# Side-chain replacements in a minibinder against a DUF1285 protein

Target, a DUF1285 domain-containing protein from a Rhodobiaceae bacterium: MKIERLFKEIGLGEVNTESINEKFLIDRNGKWFFEGSEIKRQPMINLFSRFLKLEADQKYYIITPYEKVLVKVIDVPFVIKSIKAVGAGKNQLLTVITNVDHEIIVGKKYPIRFAINPTNNGVTPYVKVKDNLEAVFSRMQTLEIIDLCINFKKSSENTMGLWSDNFFVALEADNF

Starting binder, 68 residues: DRLYRFILRLLKAFLSENGYNEESLEIIVEMLEAIEENLGKDDPLYKKIKKLKKAVKKEKKKAKKAKQ

Here is the predicted structure of the unmutated complex.
């Protein structure tokens, strides 16, 4: 009641999506910008991220009951800041933390996919972290992920890939 | 500015969806502190943000005591 009254006294303004629509950008490093100026305050980034969604049109939006605001995302909205691996081989459990503090156990629900450059076979891993939103691994983290991969024999074929949480993901291209 | 008014609308939506529990109110305190640090003390919005922050902290204390 008092908090709601204080929101009114501040004057939130009428919703005008044209004034802020297409003004947000997330770069390849997970940094947020508004009208070209970097938003450096982590609590702001965390708040925006809680309302971020990828819609059926394959565009990202901040969505509330009041408004739907387009966010330009250069690659994926999140980056991995830490990796913890315990166990080995098929018993491996891989946990990752994003720049907005998603804590994810990699597995069937939150799988890694590998984007492989066909020209030089360069590998970029991505992990599903929320609904259909993804985080990307850095080059150093990519090396860590590749070092955790092993061969797995399935129906007489050997496939290089990653075990986590009793789930195997092959080290092969996943085309989006 | 347009950004801060947008952020305040997001905070209002967040409260409506999550309620007045201690965890949710702490997130709002953190955000209001971030806004306050970006505003100059002479900005008219500064005093209003500070007043709102005080009210949110009071509600957080009430929510904490209710859990006891």
């Amino acid at each position: 009641m008092k908090i709601e009254r204080l929101f009114k006294e501040i004057g939130l303004g009428e919703v005008n999506t044209e004034s802020i629509n297409e003004k947000f950008l997330i770069d390849r490093n997970g940094k947020w910008f508004f009208e070209g100026s970097e938003i450096k305050r982590q609590p702001m980034i965390n708040l925006f991220s809680r309302f971020l969604k990828l819609e059926a049109d394959q565009k990202y939006y901040i969505i509330t009951p009041y408004e739907k605001v387009l966010v330009k995302v250069i690659d994926v909205p999140f980056v991995i800041k830490s990796i913890k691996a315990v166990g080995a081989g098929k018993n491996q459990l891989l946990t990752v933390i994003t720049n907005v503090d998603h804590e994810i156990i990699v597995g069937k629900k939150y799988p890694i996919r590998f984007a492989i450059n066909p020209t030089n076979n360069g590998v970029t891993p991505y992990v599903k972290v929320k609904d259909n939103l993804e985080a990307v691994f850095s080059r150093m983290q990519t090396l860590e992920i590749i070092d955790l991969c092993i061969n797995f024999k399935k129906s007489s074929e050997n496939t290089m890939g990653l075990w986590s949480d009793n789930f195997f993901v092959a080290l092969e291209a996943d085309n989006f | 500015d347009r950004l801060y008014r947008f952020i305040l609308r997001l905070l209002k939506a967040f409260l409506s969806e999550n309620g007045y529990n201690e965890e949710s109110l702490e997130i709002i305190v953190e955000m209001l502190e971030a806004i306050e640090e970006n505003l100059g003390k002479d900005d008219p919005l500064y005093k209003k943000i500070k007043k709102l922050k005080k009210a949110v902290k009071k509600e957080k204390k009430k929510a904490k005591k209710a859990k006891q």

The binder's first helix lies along a largely nonpolar target surface that includes Phe24, Phe34, Met44, Leu47, Phe48, Phe51 and Ile62. Its second helix passes target Arg41 and Pro43, and its third meets the target's N-terminal helix, from Ile3 to Ile10. All structures and binding outcomes here are computed, not measured.

Each trial modifies the current lead, initially the starting binder. Replacements are always in the binder.

## Trial 1: Leu10→Phe, Glu17→Asp and Ala34→Tyr

Leu10 nestles among target Leu47, Phe48, Phe51 and Ile62. Glu17 grazes target Phe51 and Pro65, and Ala34 grazes target Arg41 and Met44. With these replacements included, the binder is predicted to underperform the current lead.

Phe10 trades target Ile62 for Thr64, Asp17 has no lasting contact, and Tyr34 leans on target Arg41 and Met44. Binder Phe6 and Ile7 also lose contacts. Added bulk may shift the first helix, but no single replacement can be blamed.

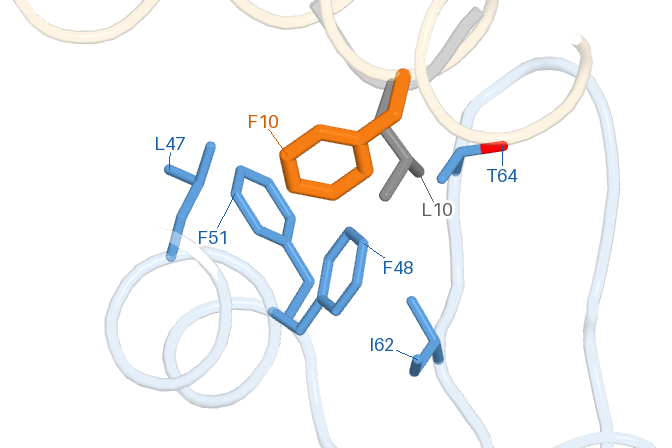
Leu10→Phe among target Leu47, Phe48, Phe51, Ile62 and Thr64, with the old side chain gray, the new one orange and target residues blue. Here and below, any dashes link polar atoms that lie close in one sampled model; the discussion ignores those that don't recur across predictions.

## Trial 2: Glu36→Met

Glu36, in the second helix, has no persistent target contact. The Met36 form is predicted to perform on a par with the current lead. Methionine finds no partner either, which probably explains the indifference.

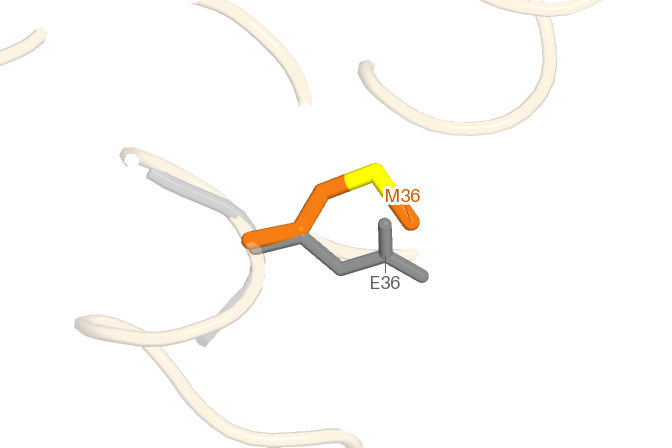
Glu36→Met, with no target residue near enough to draw.

## Trial 3: Arg2→Ser, Phe14→His and Glu17→Lys

Arg2 hydrogen-bonds to the target's Ser19 backbone and forms a salt bridge with its Glu35. Phe14 rests against target Arg50 and Phe51, while Glu17 skims target Phe51 and Pro65. This sequence binds with about unchanged predicted tightness.

Ser2 gives up the polar links, His14 keeps only target Phe51, and Lys17 makes no stable contact. Binder Ala34 moves against target Arg41. The lost contacts may be dispensable, although opposing effects could cancel.

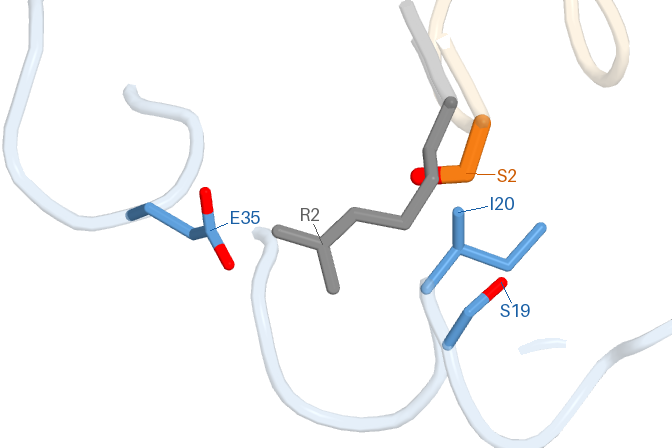
Arg2→Ser near target Ser19, Ile20 and Glu35.

## Trial 4: Leu8→Tyr, Ala13→Ser and Asn38→Ser

Leu8 touches target Phe7 and Leu12, Ala13 sits against target Phe51, Thr64 and Tyr66, and Asn38 brushes target Arg41 and Met44. With all three replacements, the binder is expected to fall far below the current lead.

Tyr8 loses target Leu12, Ser13 only skims alanine's former partners, and Ser38 remains marginal. Binder Arg2, Arg5 and Arg9 lose their hydrogen bonds to the target backbone. A bulky ring at 8 or a hydroxyl at 13 could unsettle the helix, but their effects are not separated.

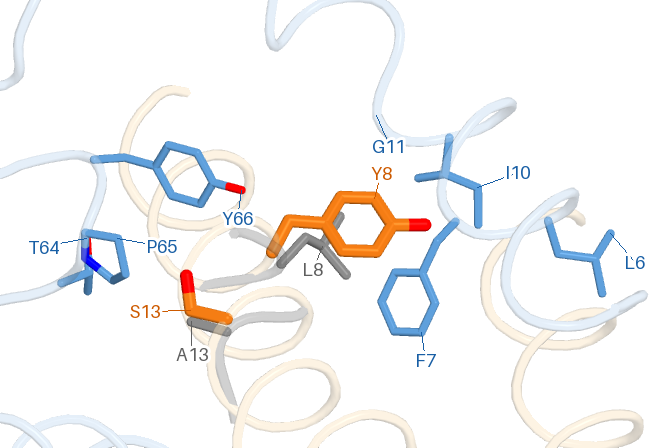
Leu8→Tyr and Ala13→Ser, with target residues including Phe7, Ile10, Thr64 and Tyr66.

## Trial 5: Met31→Phe

Met31 reaches from the second helix to target Pro43, Met44 and Leu47. In the prediction, the Phe31 form performs worse than the current lead. The ring keeps target Pro43 and Leu47 but loses Met44, suggesting that a rigid, bulky group fits this spot poorly.

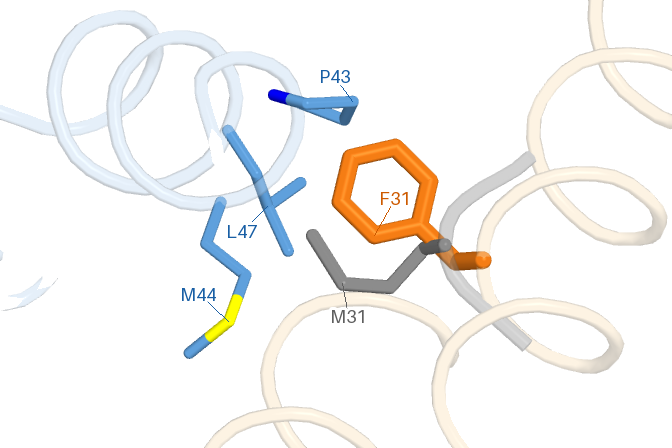
Met31→Phe beside target Pro43, Met44 and Leu47.

## Trial 6: Ala34→Gly

Ala34 makes glancing contact with target Arg41 and Met44. The sequence containing Gly34 has roughly unchanged modelled affinity. Glycine stays just within reach of target Arg41, so the methyl group apparently contributes little.

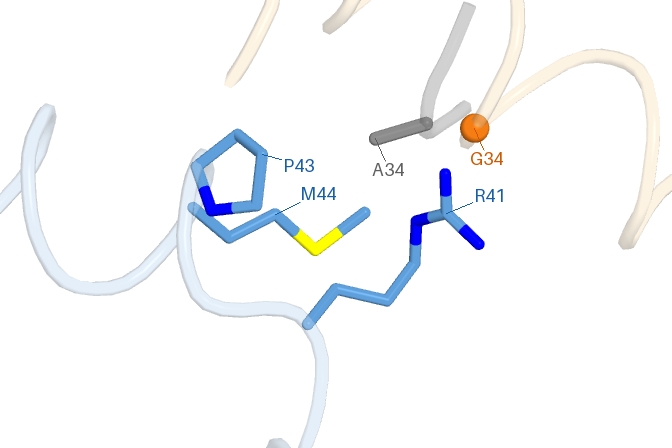
Ala34→Gly near target Arg41, Pro43 and Met44.

## Trial 7: Arg2→Ser

Arg2, linked to the target's Ser19 backbone and Glu35, is now replaced alone. With Ser2, the binder is predicted to track the current lead closely.

Serine merely brushes target Ser19 and Ile20, and binder Ala34 again meets target Arg41. Water competes for exposed polar groups, which may explain why arginine's links add so little.

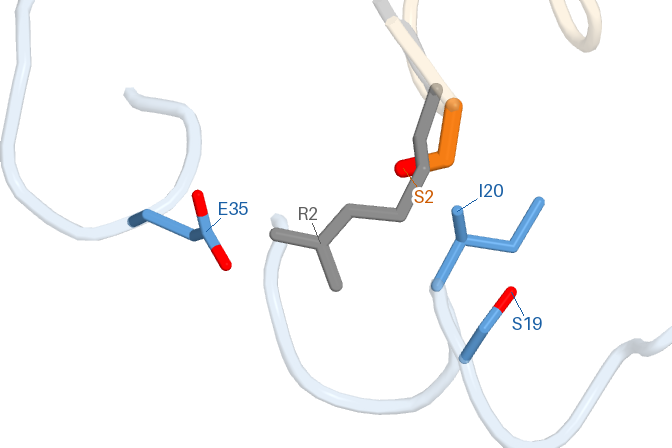
Arg2→Ser alongside target Ser19, Ile20 and Glu35.

## Trial 8: Glu37→Asp

Glu37 forms a salt bridge with target Arg41. The Asp37 form is computed to perform about as well as the current lead. The bridge survives, presumably because the flexible arginine accommodates a shorter acid.

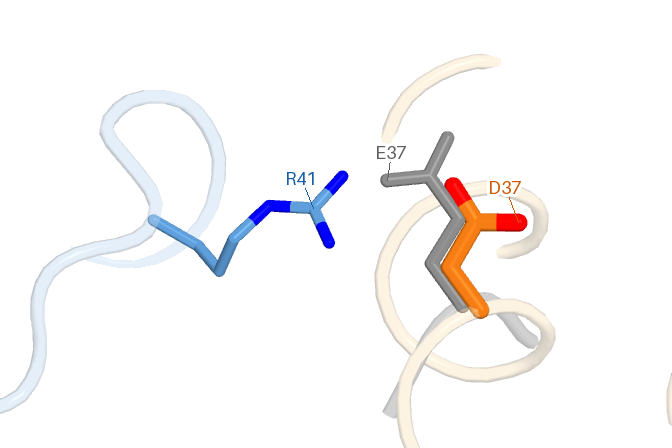
Glu37→Asp next to target Arg41.

## Trial 9: Ala13→Val

Ala13, in the first helix, faces target Phe51, Thr64 and Tyr66. The sequence containing Val13 is predicted to bind more tightly and becomes the current lead.

Valine keeps the same partners, and binder Ala34 settles against target Arg41. The extra methyl groups probably fill the space more completely. That reading fits the weak contacts of Ser13 in trial 4, although serine was not tested alone.

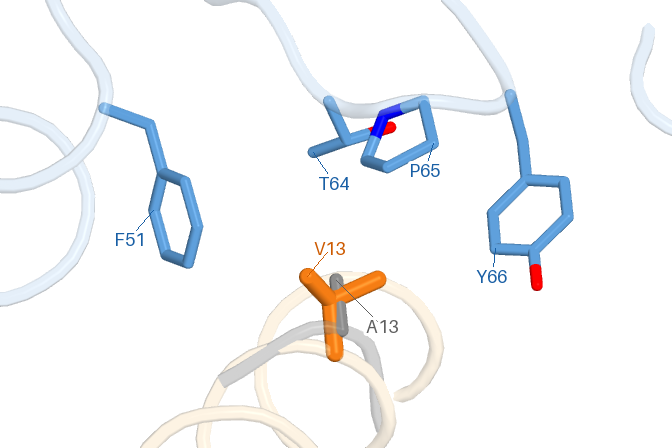
Ala13→Val among target Phe51, Thr64, Pro65 and Tyr66.

## Trial 10: Ile7→Lys

Ile7 lies against target Met44 and Phe48. As long as Lys7 is included, the binder is expected to underperform the current lead.

Lysine reaches the same residues, but binder Leu8, Leu10 and Val13 lose target Leu12, Ile62 and Thr64, respectively. A long, charged side chain is probably costly on this nonpolar patch and may displace the helix.

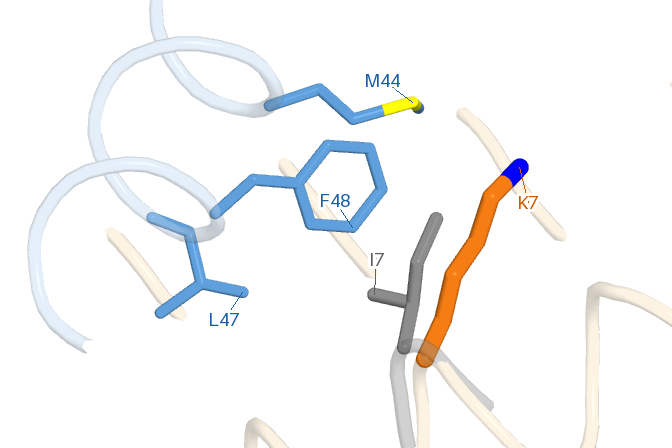
Ile7→Lys by target Met44, Leu47 and Phe48.

## Trial 11: Arg9→Tyr

Arg9 touches target Leu12, hydrogen-bonds to its backbone and pairs with target Glu67. The Tyr9 form comes out level with the current lead in predicted binding.

Tyrosine instead hydrogen-bonds to target Thr64 and rests against both it and Glu67. One set of interactions seems to compensate for the other.

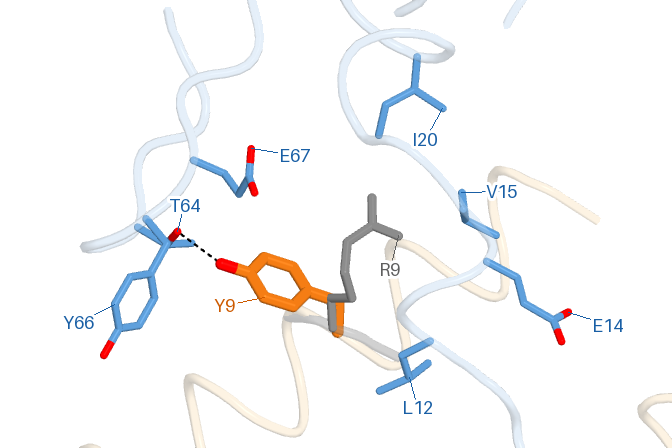
Arg9→Tyr, with target residues including Leu12, Thr64, Tyr66 and Glu67.

## Trial 12: Arg5→Ser

Arg5 hydrogen-bonds to the backbone of target Gly11. The Ser5 sequence is modelled as binding with much the same tightness. Serine loses that bond and only grazes target Leu12, suggesting that this link to a loop carries little weight.

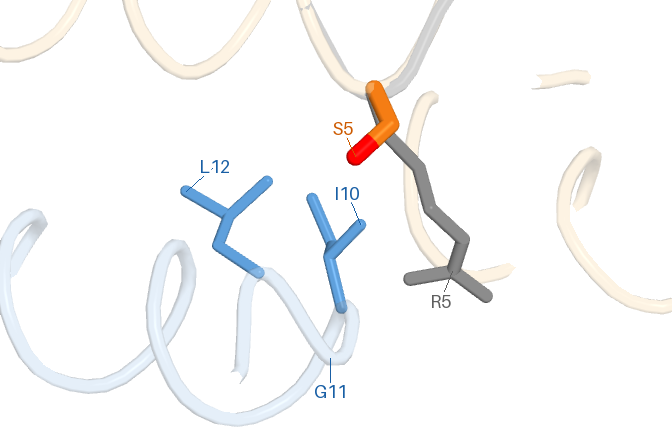
Arg5→Ser near target Ile10, Gly11 and Leu12.

## Trial 13: Tyr20→Leu

Tyr20, in the loop after the first helix, leans on target Ile3. With Leu20, predicted binding stays close to that of the current lead. Leucine hardly reaches Ile3, so this contact appears optional.

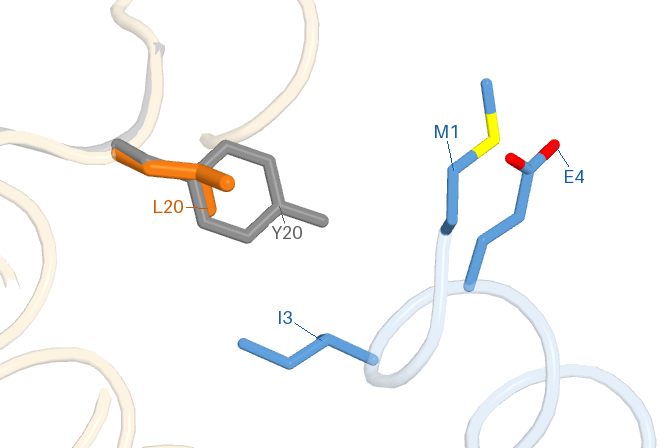
Tyr20→Leu near target Met1, Ile3 and Glu4.

## Trial 14: Arg2→Ser

In the Val13 background, Arg2 rests against target Ser19, bonds to its backbone and pairs with target Glu35. The Ser2 form is predicted to match the current lead. Again only faint contacts with target Ser19 and Ile20 remain, supporting the view that arginine is dispensable here.

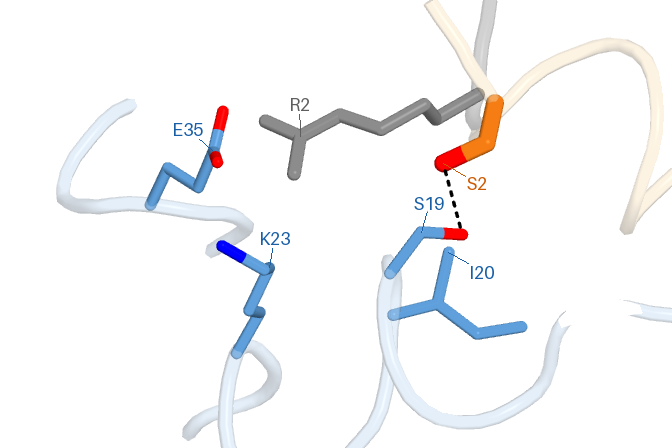
Arg2→Ser with target Ser19, Ile20, Lys23 and Glu35.

## Trial 15: Leu15→Arg

Leu15 lightly touches target Ile3 and Phe7. The sequence containing Arg15 shows essentially unchanged computed affinity.

Arginine lies along target Ile3 and forms a salt bridge with Glu4. Meanwhile, binder Leu8 loses target Phe7 and binder Tyr20 loses target Ile3, so gains and losses may balance.

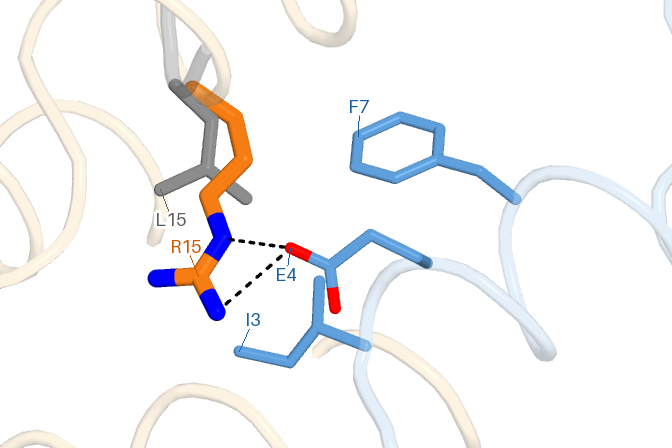
Leu15→Arg beside target Ile3, Glu4 and Phe7.

## Trial 16: Ile7→Thr, Leu15→Tyr and Ala34→Gly

Ile7 contacts target Met44 and Phe48, Leu15 skims target Ile3 and Phe7, and Ala34 now rests on target Arg41. With these replacements, the binder is predicted to outbind the current lead, and all three are carried forward.

Thr7 keeps isoleucine's partners while being compact and, unlike lysine, uncharged. Tyr15 spreads across target Ile3, Glu4 and Phe7, and Gly34 eases away from target Arg41. Binder Leu3 gains target Ile39 and Met44, although binder Glu37 loses its salt bridge and, as with Arg15, binder Leu8 and Tyr20 lose contacts.

Tyrosine's broad coverage is a plausible contributor, and Gly34 alone was neutral in an earlier background. Still, the gain can only be credited to the combination.

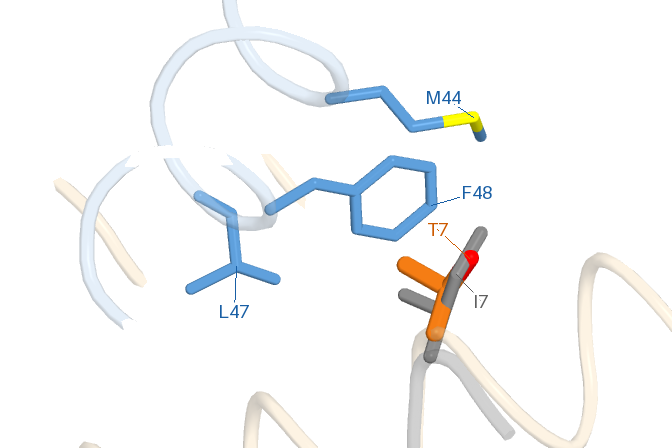
Ile7→Thr by target Met44, Leu47 and Phe48.

## Trial 17: Met31→Asn

Met31 offers a flexible, nonpolar side chain to target Pro43, Met44 and Leu47. The Asn31 form is predicted to perform better than the current lead and takes its place.

Asparagine hydrogen-bonds to the backbone of target Pro43 and Met44 while still touching Pro43 and Leu47. Binder Glu30 gains target Pro43, and binder Glu37 recovers its bridge to target Arg41. A small amide can probably satisfy backbone groups near the start of this target helix, which neither methionine nor phenylalanine does.

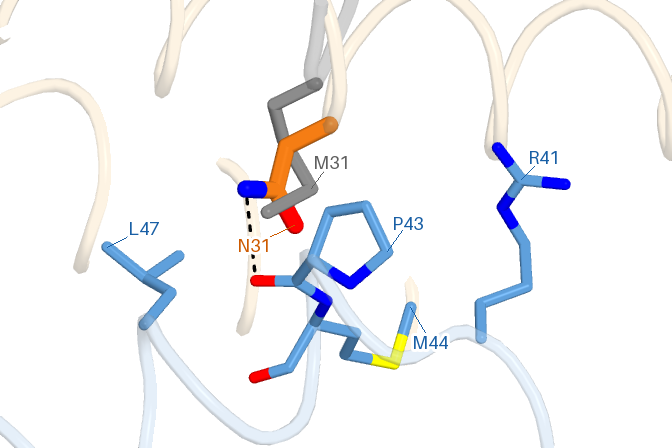
Met31→Asn among target Arg41, Pro43, Met44 and Leu47.

## Trial 18: Ile49→Val

Ile49, in the third helix, just reaches target Ile10. The Val49 sequence is expected to bind about as tightly as the current lead, and Ile49 stays. Valine has no regular target contact, but there was apparently little to lose.

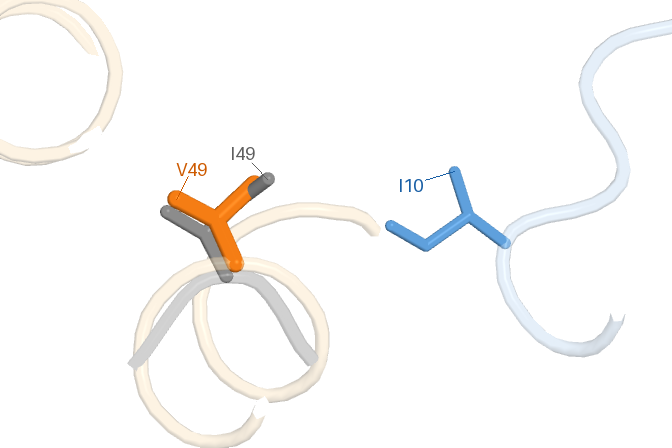
Ile49→Val near target Ile10.

## The final design

The best design comes from trial 17 and carries Ile7→Thr, Ala13→Val, Leu15→Tyr, Met31→Asn and Ala34→Gly. Its predicted binding is far better than that of the starting binder, and its interface is modelled with confidence.

Final sequence: DRLYRFTLRLLKVFYSENGYNEESLEIIVENLEGIEENLGKDDPLYKKIKKLKKAVKKEKKKAKKAKQ

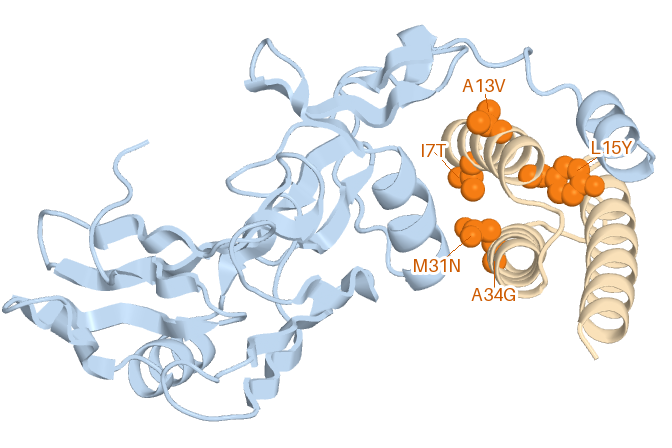
The final complex, with the target pale blue, the binder pale orange and side chains that differ from the start shown as orange spheres.

## What this target wants from a binder

The predictions favor a largely nonpolar first helix. Binder Leu3, Phe6 and Leu10 cover the surface around target Phe24, Phe48 and Ile62, while binder Leu11, Leu52 and Val56 meet the target's N-terminal helix. Their role is inferred from contacts, since none was replaced alone.

The clearest predicted preferences are valine at binder position 13, against target Phe51, Thr64 and Tyr66, and asparagine at 31, bonding to the target's Pro43 and Met44 backbone. A compact, uncharged residue at 7 and tyrosine at 15 are favored as a set with Gly34. Binder positions 2, 5, 9, 20, 36, 37 and 49 tolerate the alternatives tried, and an extra salt bridge need not help.

The predictions argue against lysine at 7 and phenylalanine at 31. Phe10, Tyr34, Tyr8 and Ser13 also warrant caution in the binder, though each appears only within an unfavorable combination.